User: The target is an MGMT family protein from Hyphomicrobiales.

Target sequence: MASEQTERMVRLLAYVARNKATITYGEFAGIVGGMIARGAGQKLTKELAPHCREQGLPPLWALVVNAGTGQSSDPEVTPADLAHCYSFKWKAPQD

Starting minibinder: SEEEKEKKKAIKKLKKALRKLLKDIRKGKISIDELEKALIRIKDKFGPPILRYGIYDELPPEQQKLIRLMFRIVAEGYPVPPN

Predicted starting complex, target first:
Amino acid sequence: MASEQTERMVRLLAYVARNKATITYGEFAGIVGGMIARGAGQKLTKELAPHCREQGLPPLWALVVNAGTGQSSDPEVTPADLAHCYSFKWKAPQD
Amino acid sequence: SEEEKEKKKAIKKLKKALRKLLKDIRKGKISIDELEKALIRIKDKFGPPILRYGIYDELPPEQQKLIRLMFRIVAEGYPVPPN
Repeated sequence: MASEQTERMVRLLAYVARNKATITYGEFAGIVGGMIARGAGQKLTKELAPHCREQGLPPLWALVVNAGTGQSSDPEVTPADLAHCYSFKWKAPQD
Repeated sequence: SEEEKEKKKAIKKLKKALRKLLKDIRKGKISIDELEKALIRIKDKFGPPILRYGIYDELPPEQQKLIRLMFRIVAEGYPVPPN
């Protein structure tokens, strides 16, 4: 059901989450492709967030931050969202 | 000079490696573990030349973004290039 771009977003952000890191909007857009940095927020809201909720994934959009502030542009993002991403059991090594 | 030849070789090899990695990411052919291994390999091979020759600025924007992520996640002890 998810587009190739949505799958790329999840895979990249899961990697970022597994390493307890963040990624800027510019980095996210440039690596995923098919969007510019200013359009990344819409992709996160319109594509990624529904996908994460549907699949039972943590709020991966919380990991995407402004370079200058180090914080998400989404005012609804909280430290608990980051903690959820960081504590989630991303792919087991045996798999 | 010999140093300039080495810089050009490093830039060419790095661009090739980053171009391939970006294509693999976008085609969905790379797992999280494979992405990590690829970034570690790039850090190990190209980290010193990137720092020594300042070749970050020679890279296309999308490759610069991948290098910034690499330095943040896998390049322990390397300064992250300014944006």

Model: All structures and binding outcomes here are computed predictions, not assay results.

User: What does the first trial, E36H in the binder's helix 2 with L66F in helix 3, do?

Model: The modelled interface deteriorates sharply. E36 lies against target Y15 and forms a salt bridge with target R18, while L66 touches target I31. The variant has no reliable pose, so neither substitution can be singled out. The starting sequence remains the working design.

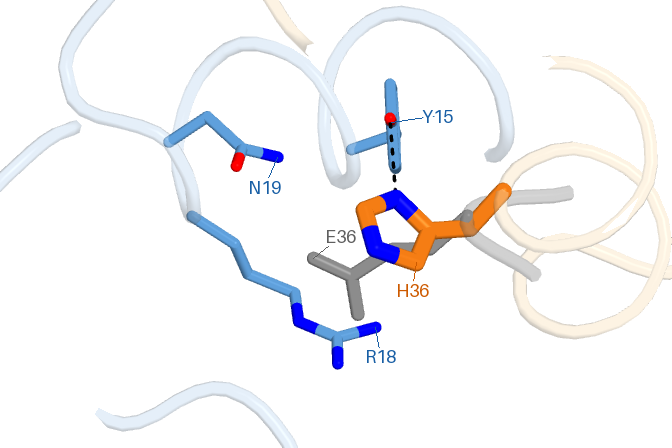
E36H near target Y15, R18 and N19, with the old side chain gray, the new one orange and target residues blue. Throughout, dashed lines are the polar contacts of just the one model drawn; the text goes by what most predictions agree on, which may be fewer bonds.

User: And I32L with L35M, both in helix 2?

Model: The predicted effect is positive, and this becomes the working design. L32 keeps isoleucine's contacts with target A14, Y15 and R18 and adds a backbone hydrogen bond to R18. M35 still rests on Y15, and binder I25 gains a backbone hydrogen bond to target R11. The reshaped hydrophobic pair may seat the helix better.

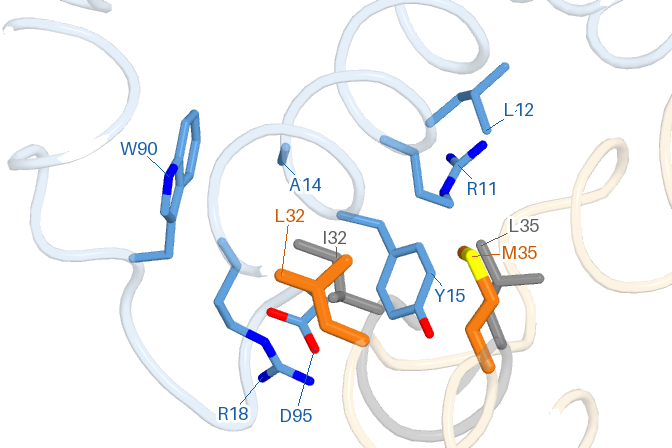
I32L and L35M near target A14, Y15 and R18.

User: What about L39E, further along that helix?

Model: It is predicted to destabilize the complex severely. L39 packs against target Y15, and with glutamate no dependable pose emerges. Burying a charge against that ring is probably costly.

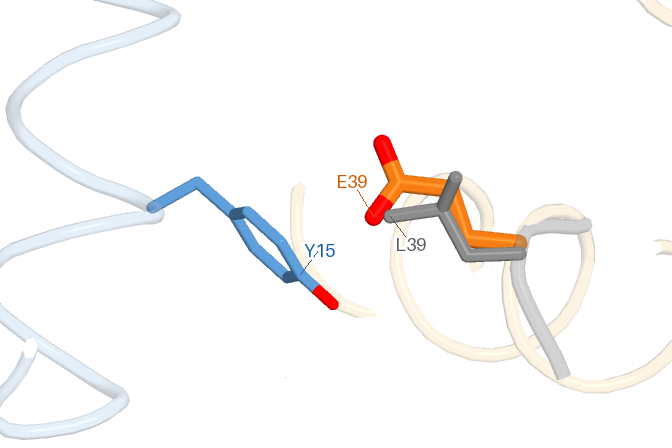
L39E beside target Y15.

User: Next is I25L in helix 1 with V74M in helix 3.

Model: This variant is much less likely to bind, by the model. The binder sits differently, and L25 loses isoleucine's hold on target R11 and I31. M74 reaches target L12 and Y15, where valine only grazed Y15, but that evidently does not compensate.

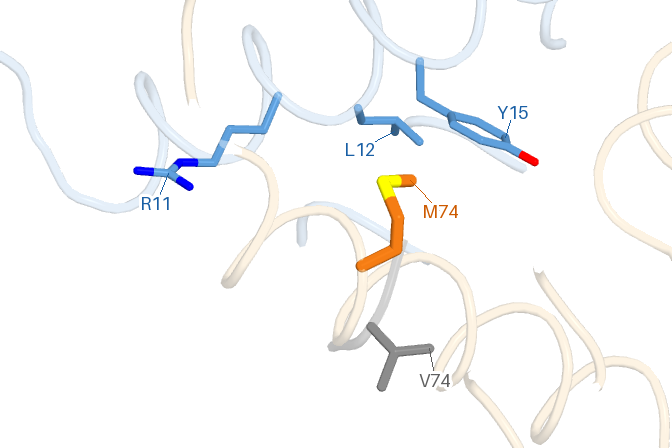
V74M near target R11, L12 and Y15.

User: How do I25W and R26K fare in helix 1?

Model: The predicted effect is strongly negative, with no trustworthy pose. Besides I25's contacts, the pair puts at risk R26's packing on target R8 and its hydrogen bonds to the backbone of target G30 and I31. Tryptophan may be too bulky, or lysine a poor stand-in.

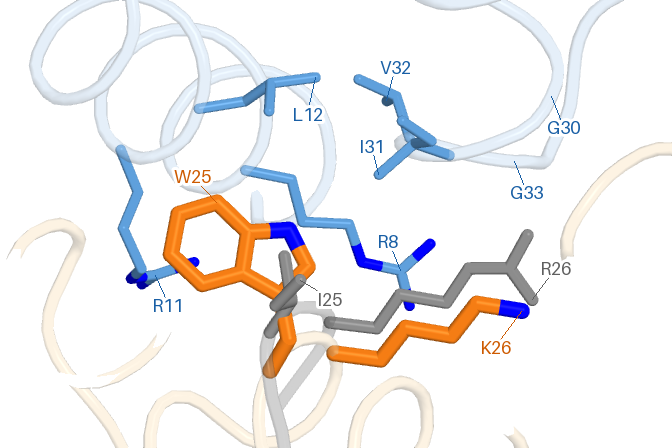
I25W and R26K near target R8, R11, G30 and I31.

User: And L22V, in the same helix?

Model: The modelled interface deteriorates greatly. L22 leans on target I31, and the valine variant finds no convincing pose. Valine is shorter and less suited to helices, and either could matter.

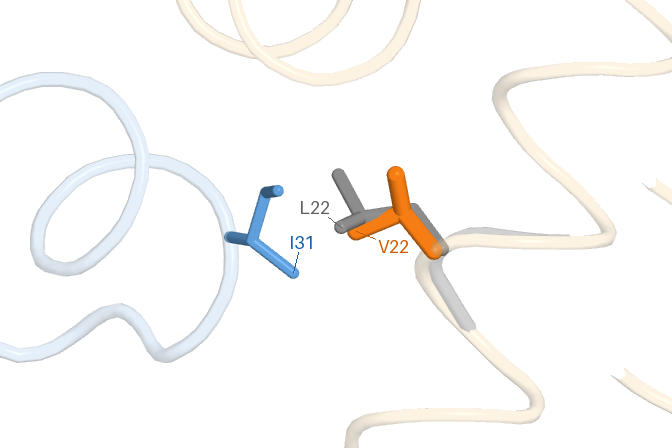
L22V beside target I31.

User: What does I30V do in the binder's loop after helix 1?

Model: Its predicted effect is negative. I30 only brushes target R11, and valine makes no lasting contact. So faint a contact hardly explains the result.

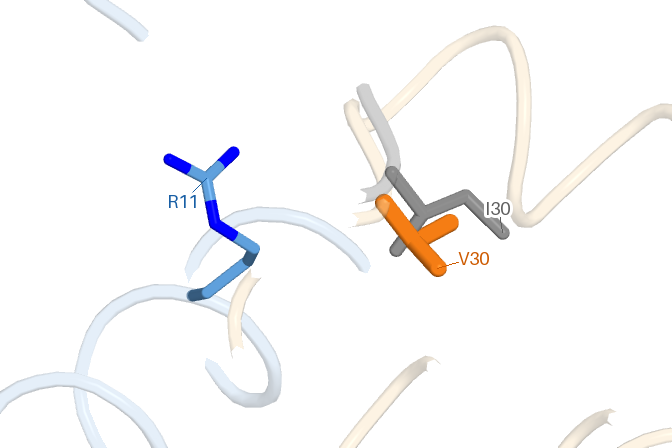
I30V beside target R11.

User: What about L32E with R72M in helix 3?

Model: The binder becomes far less likely to bind, by the model, and cannot be placed reliably. L32E puts a charge where leucine covers target A14, Y15 and R18. R72M removes the side chain that pairs with target E27 and hydrogen-bonds to the backbone of target T22. Either could be responsible.

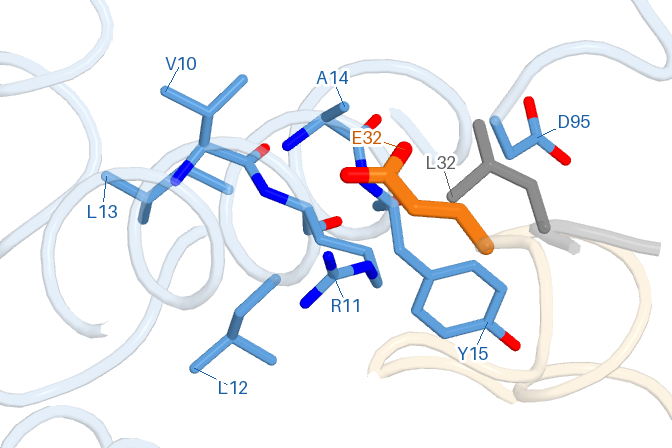
L32E near target R11, A14 and Y15.

User: And K65G in helix 3?

Model: The modelled interface improves, so K65G joins the working design. Lysine presses on target G26 and E27, whereas glycine only skims target E27 and I31. Binder E62 now meets target G30, though binder L69 leaves I31. Removing the long side chain may let the helix settle more comfortably.

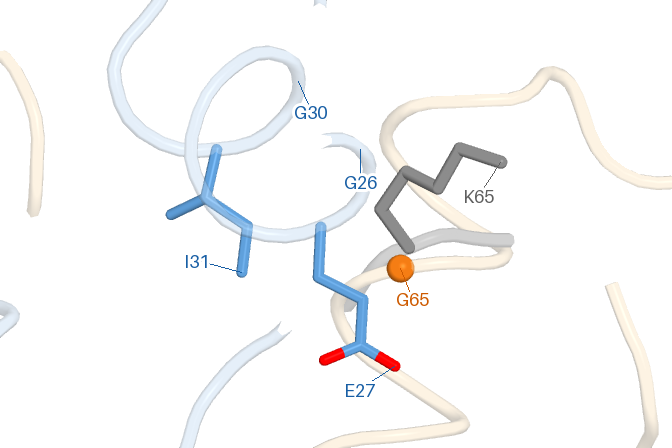
K65G near target G26, E27, G30 and I31.

User: How about G28V in the loop with R68I in helix 3?

Model: The pair is predicted to destabilize the complex. V28 packs against target E7, R8 and R11, where glycine scarcely reached R11. I68 still touches target E27 but cannot form arginine's salt bridge, a loss that may outweigh the new packing.

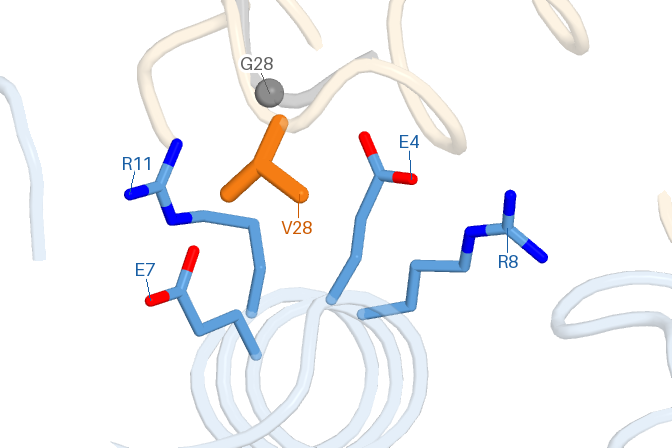
G28V near target E7, R8 and R11.

User: And G28L with I30L, both in that loop?

Model: These are predicted to stabilize the complex, and both enter the working design. L28 lies along target E7, R8 and R11, whose side chains offer hydrocarbon stretches despite their charged tips. L28 and L30 each make a backbone hydrogen bond to R11, replacing that of binder I25, and binder L32 reaches target W90. Their separate contributions are unknown.

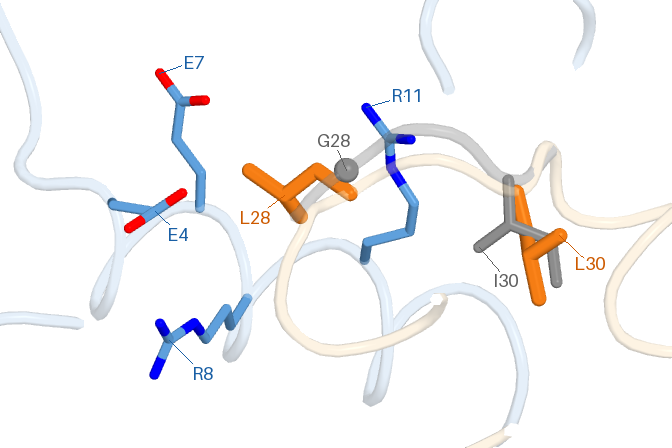
G28L and I30L near target E7, R8 and R11.

User: What happens with R72H and I73A in helix 3?

Model: The modelled interface deteriorates. H72 touches target A21 but loses arginine's links to target E27 and T22. A73 barely reaches target Y15 and N19, where isoleucine packs against both and A21. Both shorter side chains plausibly loosen the fit.

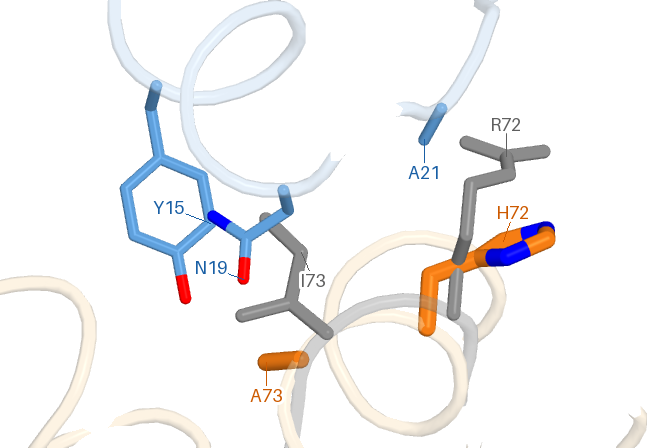
R72H and I73A near target Y15, N19 and A21.

User: And R72H with R26Q?

Model: The predicted effect is negative, and the binder shifts. Q26 keeps the hydrogen bonds to target G30 and I31 but loses the backbone bond to target R8. H72 again trades target E27 and T22 for A21, and binder L69 comes away from target I23.

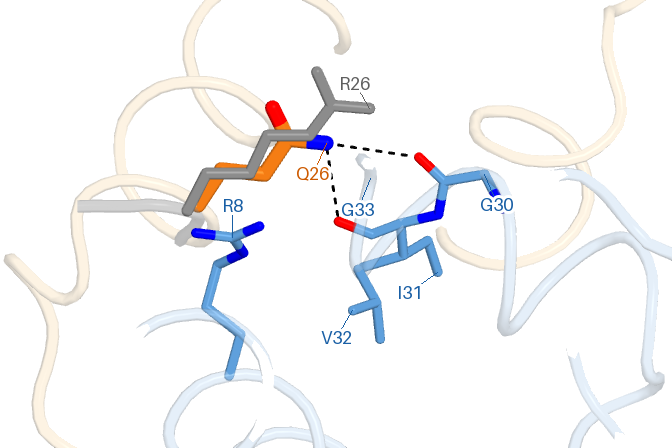
R26Q near target R8, G30 and I31.

User: What about R72H with P49K in helix 2?

Model: This is predicted to destabilize the complex considerably. H72 touches target A21 and bonds to the backbone of target N19, but again lacks the E27 salt bridge. Neither proline nor lysine at 49 steadily touches the target, so contacts do not explain the larger drop.

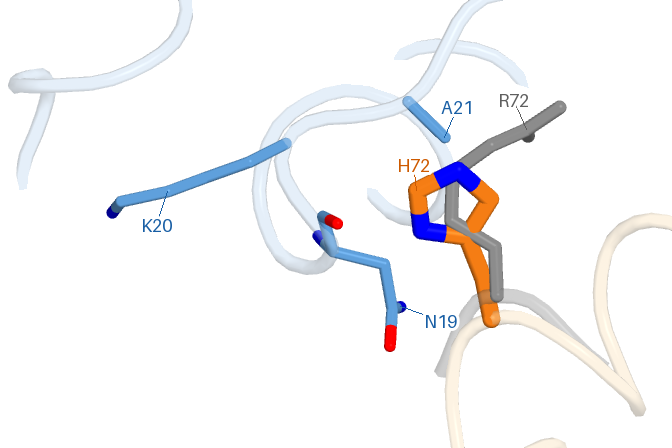
R72H near target N19, K20 and A21.

User: How does R26Q fare with P82L, in the binder's tail?

Model: By the model, it is much less likely to bind. The binder adopts another pose, in which Q26 loses all of arginine's steady contacts. L82 merely grazes target K91, while proline had no stable contact.

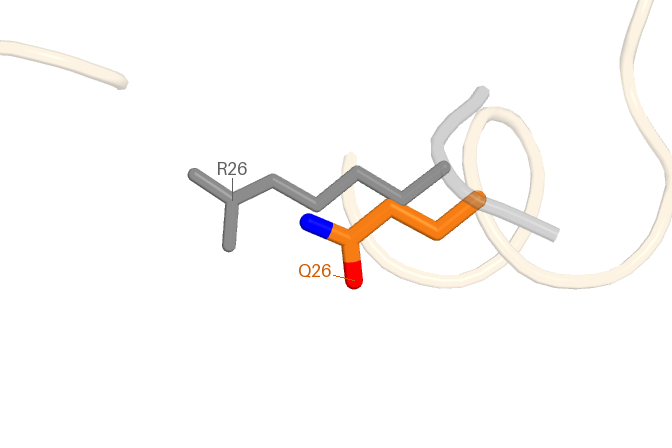
Close-up of the binder's R26Q substitution.

User: And R26Q with E58S, in a binder loop?

Model: The modelled interface deteriorates markedly. Q26 packs against target R8 and V32 and bonds to the backbone of target I31, while binder L32 leaves target W90. Position 58 makes no steady target contact in either form, leaving the size of the drop unexplained.

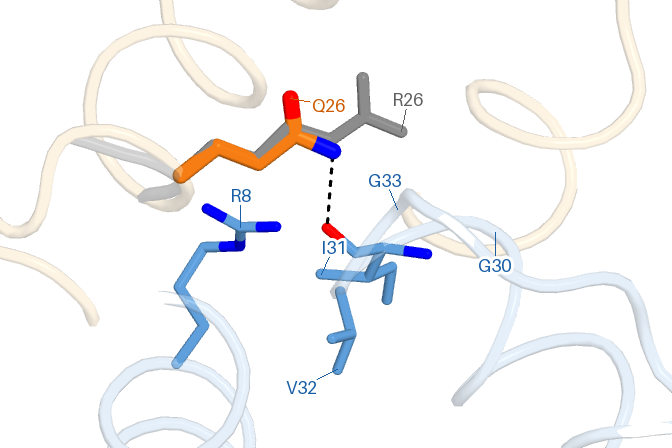
R26Q near target R8, I31 and V32.

User: What does R26Q do alone?

Model: The predicted effect is about neutral, and the working design keeps arginine. Q26 loses the bond to target G30 but retains those to target R8 and I31, and touches target V32. The positive charge seems dispensable, which suggests that R72H, P82L and E58S drive the losses when paired with it.

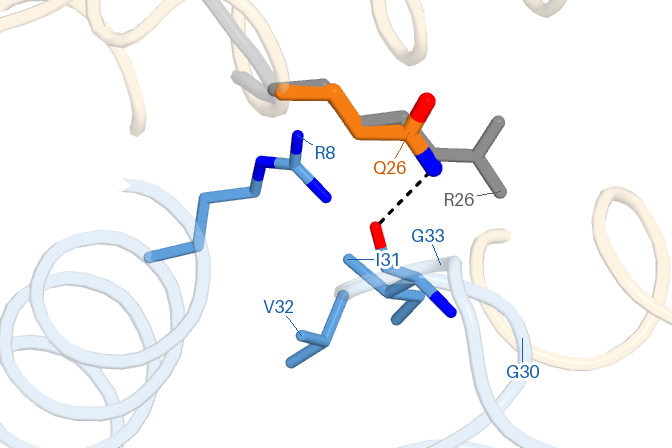
R26Q alone, near target R8, G30, I31 and V32.

User: And R26Q with E36T?

Model: The modelled interface is essentially unchanged, and the pair is not adopted. Q26 still engages target R8, I31 and V32. T36 gives up the salt bridge with target R18 but keeps its packing on target Y15 and adds hydrogen bonds to it, which may compensate.

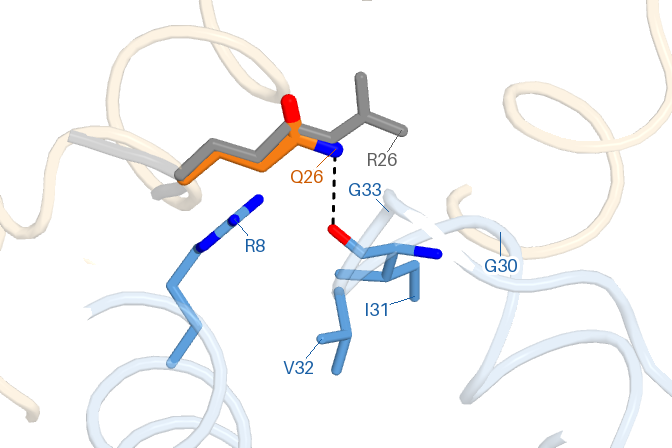
R26Q from the pair with E36T, near target R8, I31 and V32.

User: Which design is best overall, and what does this target want?

Model: The best carries G28L, I30L, I32L, L35M and K65G. By the model, it is far more likely to bind than the starting design, and its interface is confidently predicted.

Final sequence: SEEEKEKKKAIKKLKKALRKLLKDIRKLKLSLDEMEKALIRIKDKFGPPILRYGIYDELPPEQQGLIRLMFRIVAEGYPVPPN

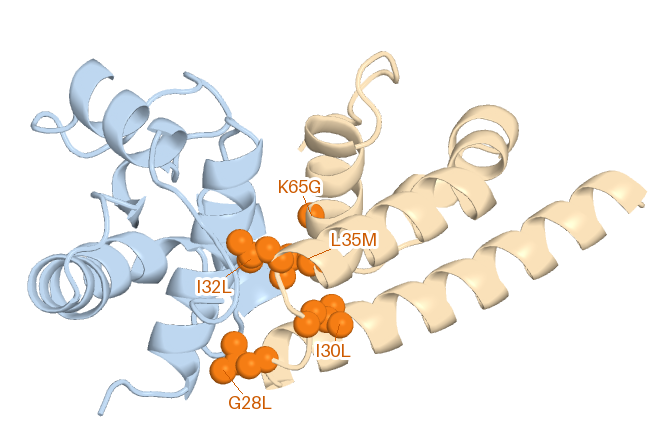
The final complex, with the target pale blue, the binder pale orange and the changed side chains as orange spheres.

The predictions favor hydrophobic cover over two target patches: binder L32, M35, L39 and I73 around target Y15, and binder L22, I25 and L66 around target I31. They also favor leucines at binder 28 and 30, where the loop meets target R11, and glycine over lysine at binder 65.

Among polar contacts, arginines at binder 68 and 72 facing target E27 look worth keeping, as every variant replacing either fares worse. Binder D33 and E36 pair with target R18, though threonine appears tolerated at 36. Binder 26 accepts arginine or glutamine, both able to hydrogen-bond to the target backbone.

The predictions argue against a charge at binder 39 and against valine at 22 or 30. They also suggest caution at binder 25, 58 and 82, although those substitutions appear only in pairs.